# A nanobody against a glutaredoxin domain from Chloroflexota

A helical phenylalanine, with a methionine and a leucine on neighbouring turns, marked the centre of this binding site. The target was a glutaredoxin domain-containing protein from Chloroflexota, and the binder was a nanobody. Every structure and outcome described here came from computational prediction, and none from laboratory measurement.

Target sequence: MAIDNITVYSSNMCGACEMVKAFLALRKVTFIERNVSTDLEGRKDLMKMGYATTPVTIIGDIHISGFDAKQIDKALKDLDTSKNEQP

Starting nanobody: EVQLQASGGGFVQPGGSLRLSCAASGYISSNYLIGWFRQAPGKEREFVSAISGGDDPLTYYADSVKGRFTISRDNSKNTVYLQMNSLRAEDTATYYCAPLTASALTKSASDDKYWGQGTQVTVSS

Co-folded model of the target and the binder:
Amino acid sequence: MAIDNITVYSSNMCGACEMVKAFLALRKVTFIERNVSTDLEGRKDLMKMGYATTPVTIIGDIHISGFDAKQIDKALKDLDTSKNEQP
Amino acid sequence: EVQLQASGGGFVQPGGSLRLSCAASGYISSNYLIGWFRQAPGKEREFVSAISGGDDPLTYYADSVKGRFTISRDNSKNTVYLQMNSLRAEDTATYYCAPLTASALTKSASDDKYWGQGTQVTVSS
Repeated sequence: MAIDNITVYSSNMCGACEMVKAFLALRKVTFIERNVSTDLEGRKDLMKMGYATTPVTIIGDIHISGFDAKQIDKALKDLDTSKNEQP
Repeated sequence: EVQLQASGGGFVQPGGSLRLSCAASGYISSNYLIGWFRQAPGKEREFVSAISGGDDPLTYYADSVKGRFTISRDNSKNTVYLQMNSLRAEDTATYYCAPLTASALTKSASDDKYWGQGTQVTVSS
């Protein structure tokens, strides 16, 4: 079974980051957090991807900037559907 | 930030119903999470229910209230509601509405401005 690849790039004093993490917790989804205030390699990775602000949530190949419950929900559902369709 | 005010608490007999309101001071965007929490005396604040913004909102409930409580919103009034049915003595608490954040869920948020005054619900014979 493939391991879900969910990463949240976050920072200190970030209200939207707090909501992304809360939403994923309510969905009982595990994720890797890269706090760019303390994780310099995470900050470099975020900038290389072309993002200047947090949060950025990566679900499979989908990048979601800011908190967007509908986009996150859809990305999670699409990931589950892809896994369910693979024998 | 949006200011949230809980109201609608009161005294009710076991088995009764009550509807709480969470009025926002301004526009609640479609990408905002609002949660209801409660705290009984001598106990830690606990999650009750949450709702997302938008026309087709996502809703969540703590196991202890599923089937008895319903969260909803009226976008024209910038207000979230918590309909509480089949109330029990253990539902007695101060109820708060607040933005749903990771710090609120992990109980690390303790700022009075974040939580506000709340509204008291007392279920007693």

Residues are numbered sequentially along each chain, without an antibody numbering scheme. The phenylalanine, Phe23, shared its helix with Glu18, Met19, Lys21, Ala22, Ala25, Leu26 and Arg27. A loop bearing Phe67 and Asp68 led into another helix with Ala69, Lys70 and Asp73.

In the starting model, the nanobody's CDR3 loop ran from Glu18 to Leu26, while CDR1 rested on Met19, Phe23, Phe67 and Asp68. CDR2 reached Phe23, Lys70 and Asp73, and the framework residues Phe47 and Tyr60 both lay against Leu26. Each mutant was made from the best design so far, the current lead, and compared with it. All mutations were in the nanobody.

## CDR3 and CDR1 along the Phe23 helix

The p.Ala109Ile mutant showed a gain in predicted affinity. Neither alanine nor isoleucine at this CDR3 position kept up any contact with the target, so the contacts did not explain the gain. The larger side chain may have steadied the loop from within. This mutant became the current lead.

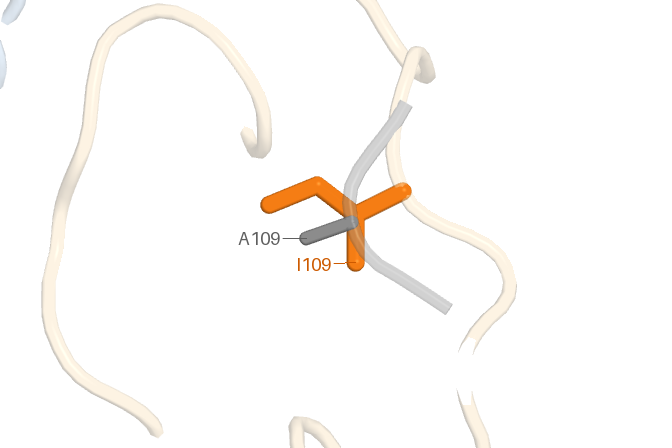
The p.Ala109Ile site, with no target residue near enough to draw; close-ups show the old side chain in gray, the new one in orange and target residues in blue. These views use one predicted model apiece and draw its polar contacts as dashes; the discussion ignores those that don't recur across predictions.

The p.Ala102Gly mutation made predicted binding much weaker. Ala102 in CDR3 had hydrogen-bonded through its backbone to the target's Glu18, including a main-chain pairing, and had packed against Lys21. With glycine, the complex could not be modelled with confidence. Glycine has the same backbone bonding groups but far more freedom, so the loop may no longer have held them in register. Ala102 was kept.

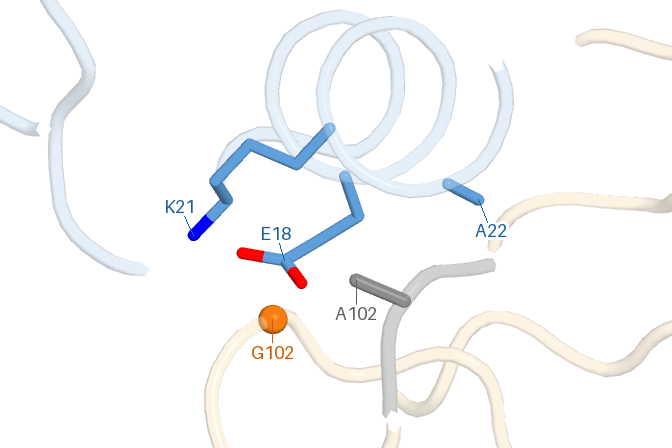
The p.Ala102Gly mutation beside target residues Glu18, Lys21 and Ala22.

The computed affinity of the p.Leu33Phe mutant appeared far lower than that of the current lead. Leu33 in CDR1 had rested on the target's Met19, Phe23 and Phe67, whereas the mutant found no reliable binding position. An aromatic ring is chemically suited to such a patch, so the difficulty was probably one of fit among the surrounding nanobody residues. The lead was unchanged.

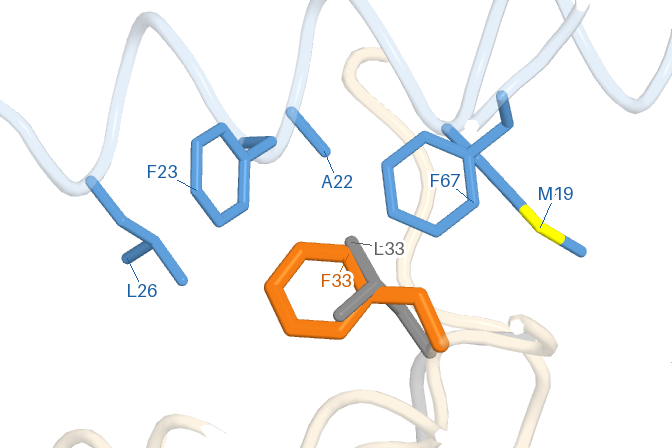
The p.Leu33Phe mutation among target residues Met19, Ala22, Phe23, Leu26 and Phe67.

In the p.Ser103Arg mutant, modelled recognition of the target was much poorer. Ser103 in CDR3 had hydrogen-bonded to the target's Glu18 through both its backbone and its hydroxyl. Arginine might seem a natural partner for glutamate, but it formed no lasting contact with the target. Its long side chain probably could not reproduce the close-range geometry, and serine stayed.

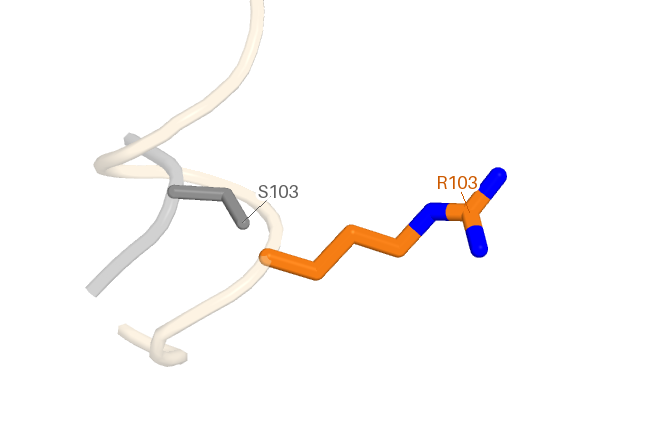
The p.Ser103Arg site, with the old binder laid onto the new pose and no target residue near enough to draw.

The effect of p.Thr101Tyr was to reduce predicted binding sharply. Thr101 had packed on the target's Glu18, immediately before the hydrogen-bonding residues of CDR3. The tyrosine mutant gave no dependable complex, perhaps because a large ring could not be housed so near the helix without displacing the loop. It was set aside.

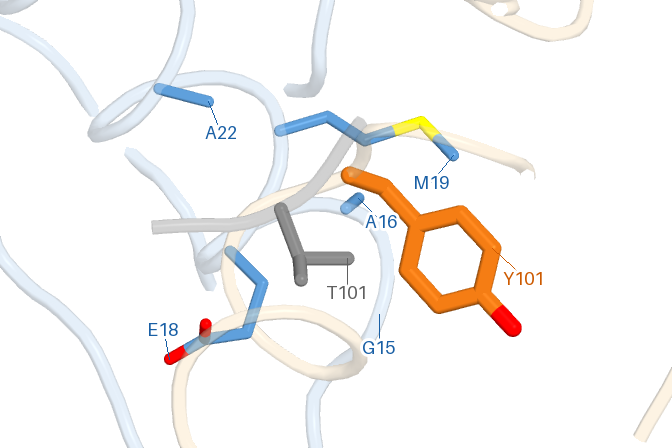
The p.Thr101Tyr mutant laid onto the earlier pose, near target residues Gly15, Ala16, Glu18, Met19 and Ala22.

The p.Leu100Arg mutant was predicted to bind far more loosely than the current lead. Leu100 in CDR3 had covered the target's Ala22 and Leu26, and with arginine the placement of the nanobody became uncertain. These nonpolar residues offer nothing to compensate a charge stripped of its water, which plausibly accounted for the loss. Leucine was retained.

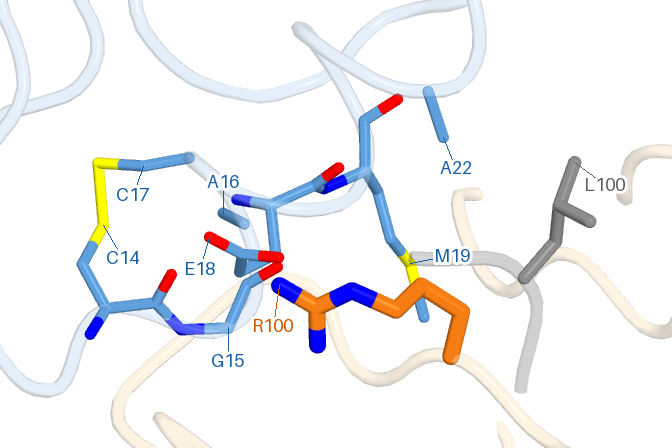
The p.Leu100Arg mutant laid onto the earlier pose, near the target stretch from Cys14 to Met19 and Ala22.

## CDR1 at the Phe67 loop

For p.Asn31Asp, the result was a large loss of predicted affinity. Asn31 in CDR1 had packed against the target's Phe67, and the aspartate mutant could not be placed confidently. The two side chains are almost the same shape, but aspartate cannot donate a hydrogen bond and would bring a negative charge near the target's Asp68. Either difference could have mattered, and the mutation was dropped.

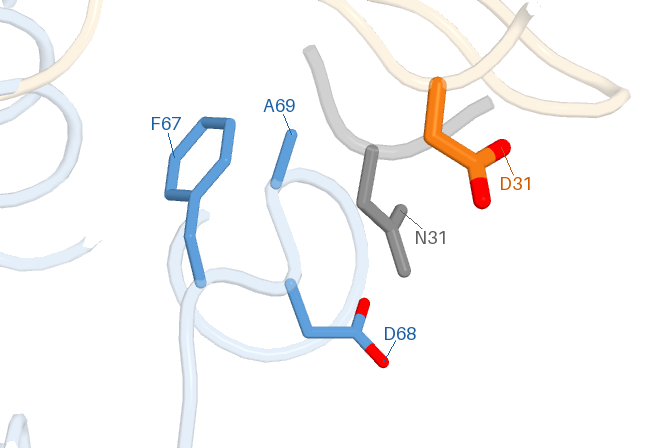
The p.Asn31Asp mutant laid onto the earlier pose, beside target residues Phe67, Asp68 and Ala69.

The p.Leu33Ile mutation made modelled binding much weaker. Leucine's packing on the target's Met19, Phe23 and Phe67 gave way to a complex with no trustworthy arrangement. Isoleucine is just as nonpolar but branches closer to the backbone, which suggested that shape mattered here as well as hydrophobicity. The lead kept Leu33.

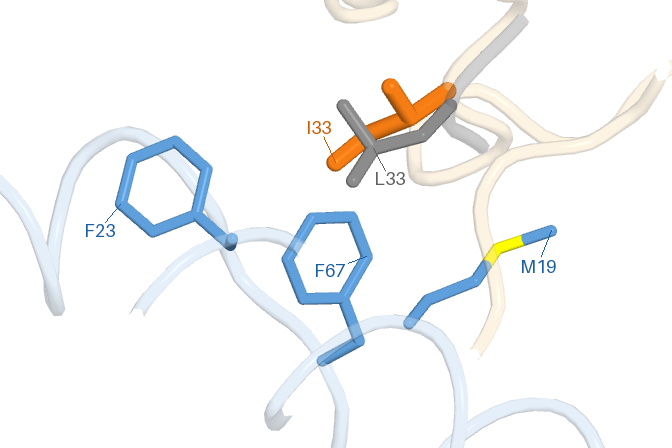
The p.Leu33Ile mutant laid onto the earlier pose, facing target residues Met19, Phe23 and Phe67.

## The length of CDR3

The predicted affinity of the p.Lys113Asp mutant came out far below that of the current lead. Lys113 had made no persistent contact with the target, yet its replacement left the binding mode unresolved. The contacts offered no explanation, although a third aspartate directly after the nanobody's Asp111 and Asp112 might have disturbed CDR3. Lysine remained.

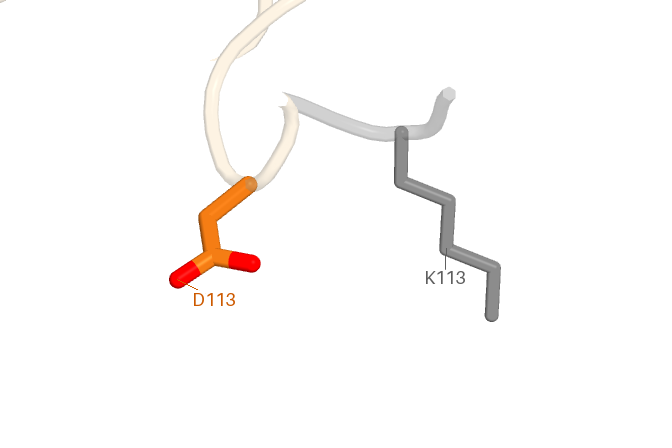
The p.Lys113Asp mutant laid onto the earlier pose, with no target residue near enough to draw.

In the p.Ala102Met mutant, predicted recognition was essentially intact. Methionine preserved the backbone hydrogen bonds to the target's Glu18 and the packing on Lys21, and it also reached Ala25. Taken with the glycine result, this suggested that the position needed a side chain to restrain the backbone but gained little from extra length. With no clear advantage, methionine was not adopted.

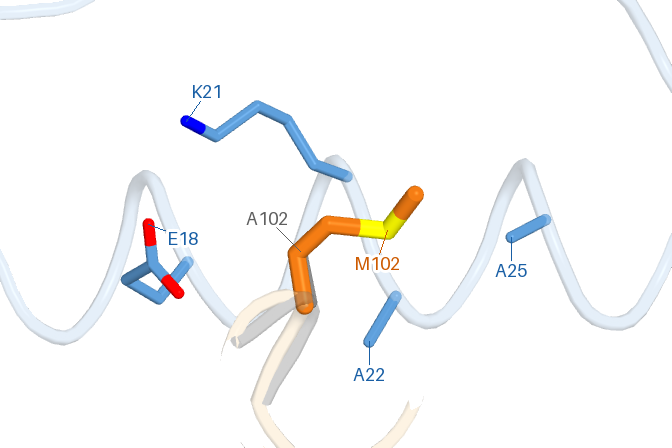
The p.Ala102Met mutation beside target residues Glu18, Lys21, Ala22 and Ala25.

What p.Leu105Ile did was lower predicted binding steeply. Leu105 had packed on the target's Ala22 and Leu26; isoleucine kept those contacts and added Ala25. Across the interface, however, the nanobody's Asn31 lost its hold on Phe67. The altered branching may have shifted how the whole nanobody sat, outweighing the wider local contact. The mutant was discarded.

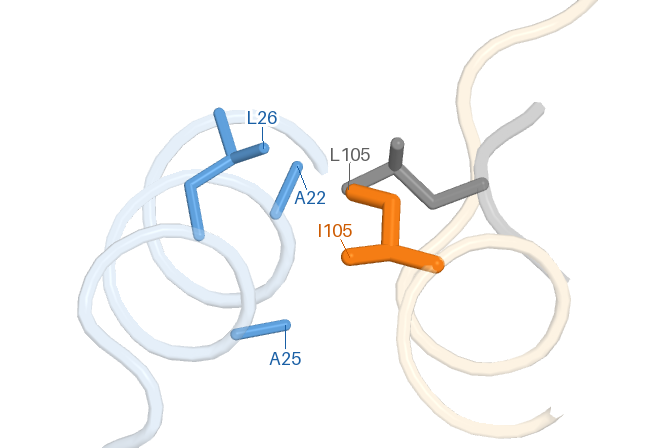
The p.Leu105Ile mutation against target residues Ala22, Ala25 and Leu26.

## CDR2 and the nonpolar centre

The double mutant carrying p.Ser52Val and p.Leu58Tyr was predicted to bind more tightly than the current lead. In CDR2, Ser52 had only grazed the target's Ala69, whereas valine packed on Phe23, Phe67 and Ala69. Tyr58 preserved leucine's contacts with Phe23, Ala69 and Asp73, extended to Lys70 and hydrogen-bonded to Asp73. Valine thus offered nonpolar surface to the aromatic centre, while tyrosine suited the boundary between that centre and its charged rim.

Elsewhere in the nanobody, Asn31 gained a hydrogen bond to the backbone of the target's Ala69, and Leu33 reached Ala22 and Leu26. The nanobody's Asp56 lost its backbone hydrogen bond to Lys70. Neither mutation was tried alone, so the credit could not be divided, and both passed into the new lead.

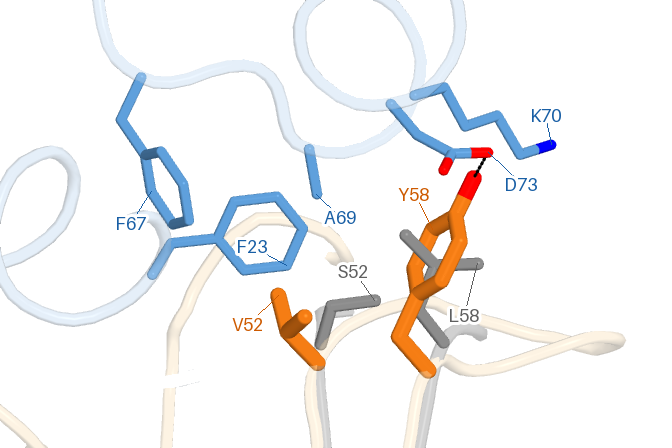
The p.Ser52Val and p.Leu58Tyr mutations with target residues Phe23, Phe67, Ala69, Lys70 and Asp73.

Repeated on this lead, p.Leu105Ile brought a large loss of predicted affinity. Leucine had packed on the target's Ala22, but isoleucine lay against Ala25 and Leu26 instead. The nanobody's Asp56 gained a backbone hydrogen bond and a salt bridge with Lys70, while CDR1 loosened: Asn31 lost its bond to Ala69, Tyr32 left Met19 and Leu33 left Ala22. In both backgrounds, then, isoleucine was accompanied by lost CDR1 contacts, consistent with a shift of the whole binder. Leu105 stayed.

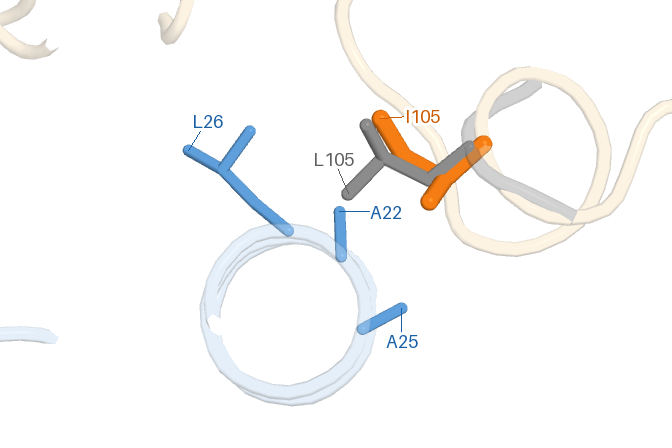
The p.Leu105Ile mutation near target residues Ala22, Ala25 and Leu26, with the old binder laid onto the new pose.

Also tried afresh on this lead, p.Leu33Phe made predicted binding stronger. Phenylalanine touched the same target residues as leucine, namely Met19, Ala22, Phe23, Leu26 and Phe67, and the nanobody's Leu105 regained contact with Leu26. The larger ring probably filled this nonpolar hollow more completely.

The same mutation had been severely unfavourable earlier, and the two backgrounds differed only by Val52 and Tyr58. That pair seemed to have changed the seating of the nanobody enough to accommodate the ring. Phe33 was carried forward in the new lead.

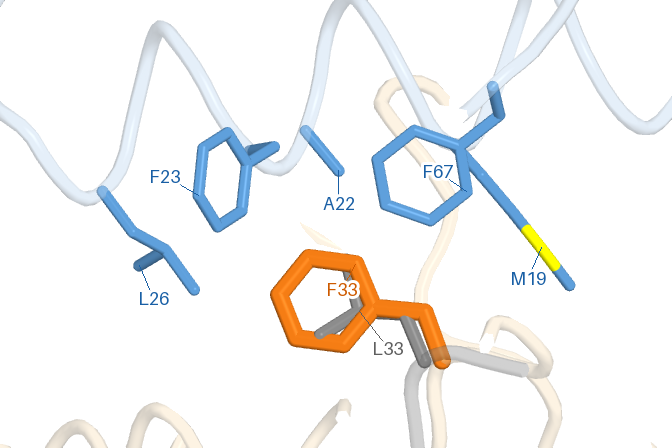
The p.Leu33Phe mutation surrounded by target residues Met19, Ala22, Phe23, Leu26 and Phe67.

## The rim and the Phe23 hollow

The mutant combining p.Tyr58Asp and p.Ser103His had a far lower computed affinity than the current lead. Asp58 gave up tyrosine's packing on the target's Phe23, Ala69, Lys70 and Asp73, and replaced the hydrogen bond to Asp73 with a close approach of like charges. His103 kept serine's hydrogen bonding to Glu18 and also packed against it, while the nanobody's Tyr60 gained a hydrogen bond to Arg27. The contacts pointed to Asp58 as the likelier cause, although neither mutation was isolated. Both were rejected.

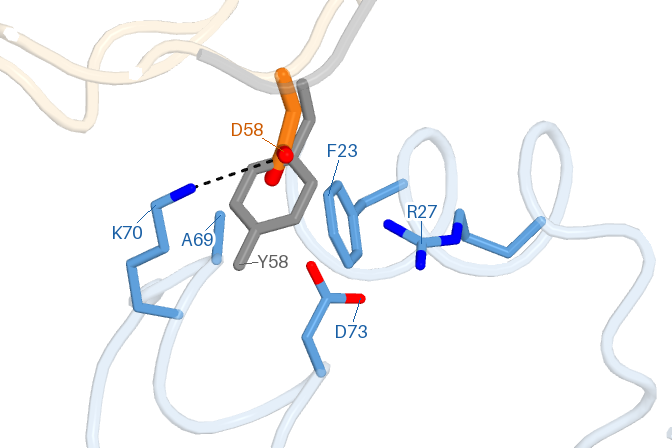
The p.Tyr58Asp mutation with target residues Phe23, Arg27, Ala69, Lys70 and Asp73.

In the p.Thr106Tyr mutant, modelled recognition was about the same as in the current lead. Thr106 in CDR3 had no sustained contact with the target, and tyrosine merely brushed Ala25. The position seemed peripheral enough to admit a ring without benefiting from it, so threonine was kept.

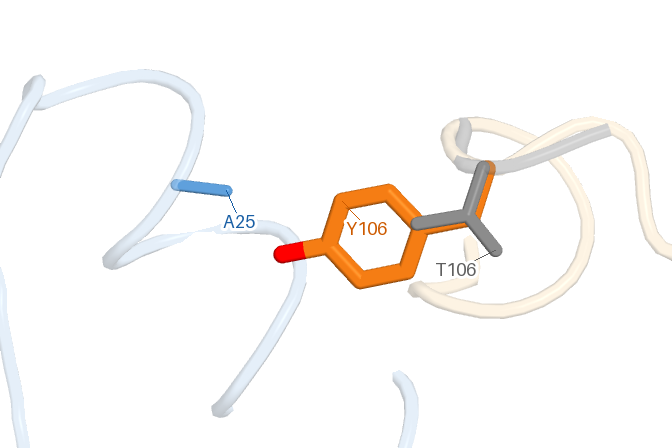
The p.Thr106Tyr mutation near target residue Ala25.

The effect of p.Phe33Tyr was to reduce predicted binding greatly. Tyrosine still packed on the target's Met19 and Phe67 but lost phenylalanine's contacts with Ala22, Phe23 and Leu26. The added hydroxyl needs both room and a hydrogen-bonding partner, and this nonpolar hollow probably provided neither. Phe33 was retained.

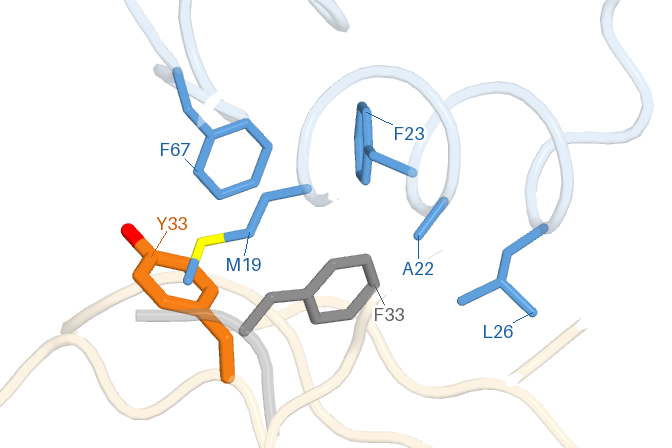
The p.Phe33Tyr mutation among target residues Met19, Ala22, Phe23, Leu26 and Phe67.

## The interface as a whole

The best design carried p.Leu33Phe, p.Ser52Val, p.Leu58Tyr and p.Ala109Ile. Its interface was modelled with confidence, and it was predicted to bind far better than the starting nanobody.

Final nanobody: EVQLQASGGGFVQPGGSLRLSCAASGYISSNYFIGWFRQAPGKEREFVSAIVGGDDPYTYYADSVKGRFTISRDNSKNTVYLQMNSLRAEDTATYYCAPLTASALTKSISDDKYWGQGTQVTVSS

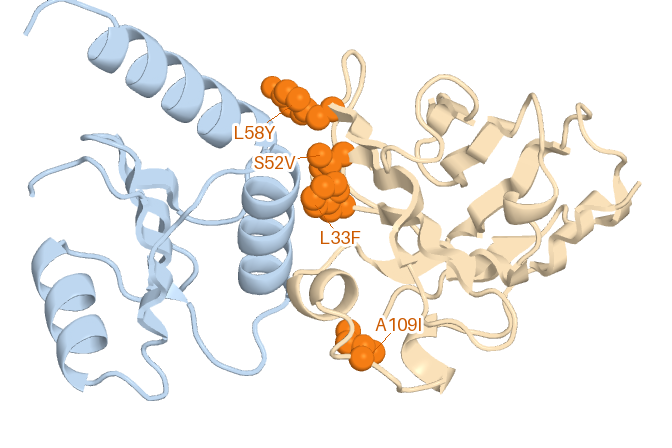
The whole final complex, with the target in pale blue, the binder in pale orange and the side chains that differ from the start as orange spheres.

The predictions favoured close nonpolar packing over the target's Met19, Ala22, Phe23, Leu26 and Phe67. The nanobody supplied this through Phe33, Val52, Leu100 and Leu105, flanked by Tyr32, Phe47 and Tyr60. Phenylalanine at position 33 was preferred only once Val52 and Tyr58 were present. Isoleucine at 33 or 105, tyrosine at 33 and arginine at 100 were all disfavoured.

At the rim, the predictions favoured neutral hydrogen-bonding groups. Asn31 bonded to the backbone of the target's Ala69 and Tyr58 to Asp73, and mutants with aspartate at either position fared badly. The target's Glu18 was best served by compact Thr101, a backbone donor at 102 with alanine or methionine as its side chain, and the hydroxyl of Ser103. Tyrosine at 101, glycine at 102 and arginine at 103 were changes to avoid. Away from the contact surface, the models preferred isoleucine to alanine at 109 and lysine to aspartate at 113, possibly because of their effects on the shape of CDR3.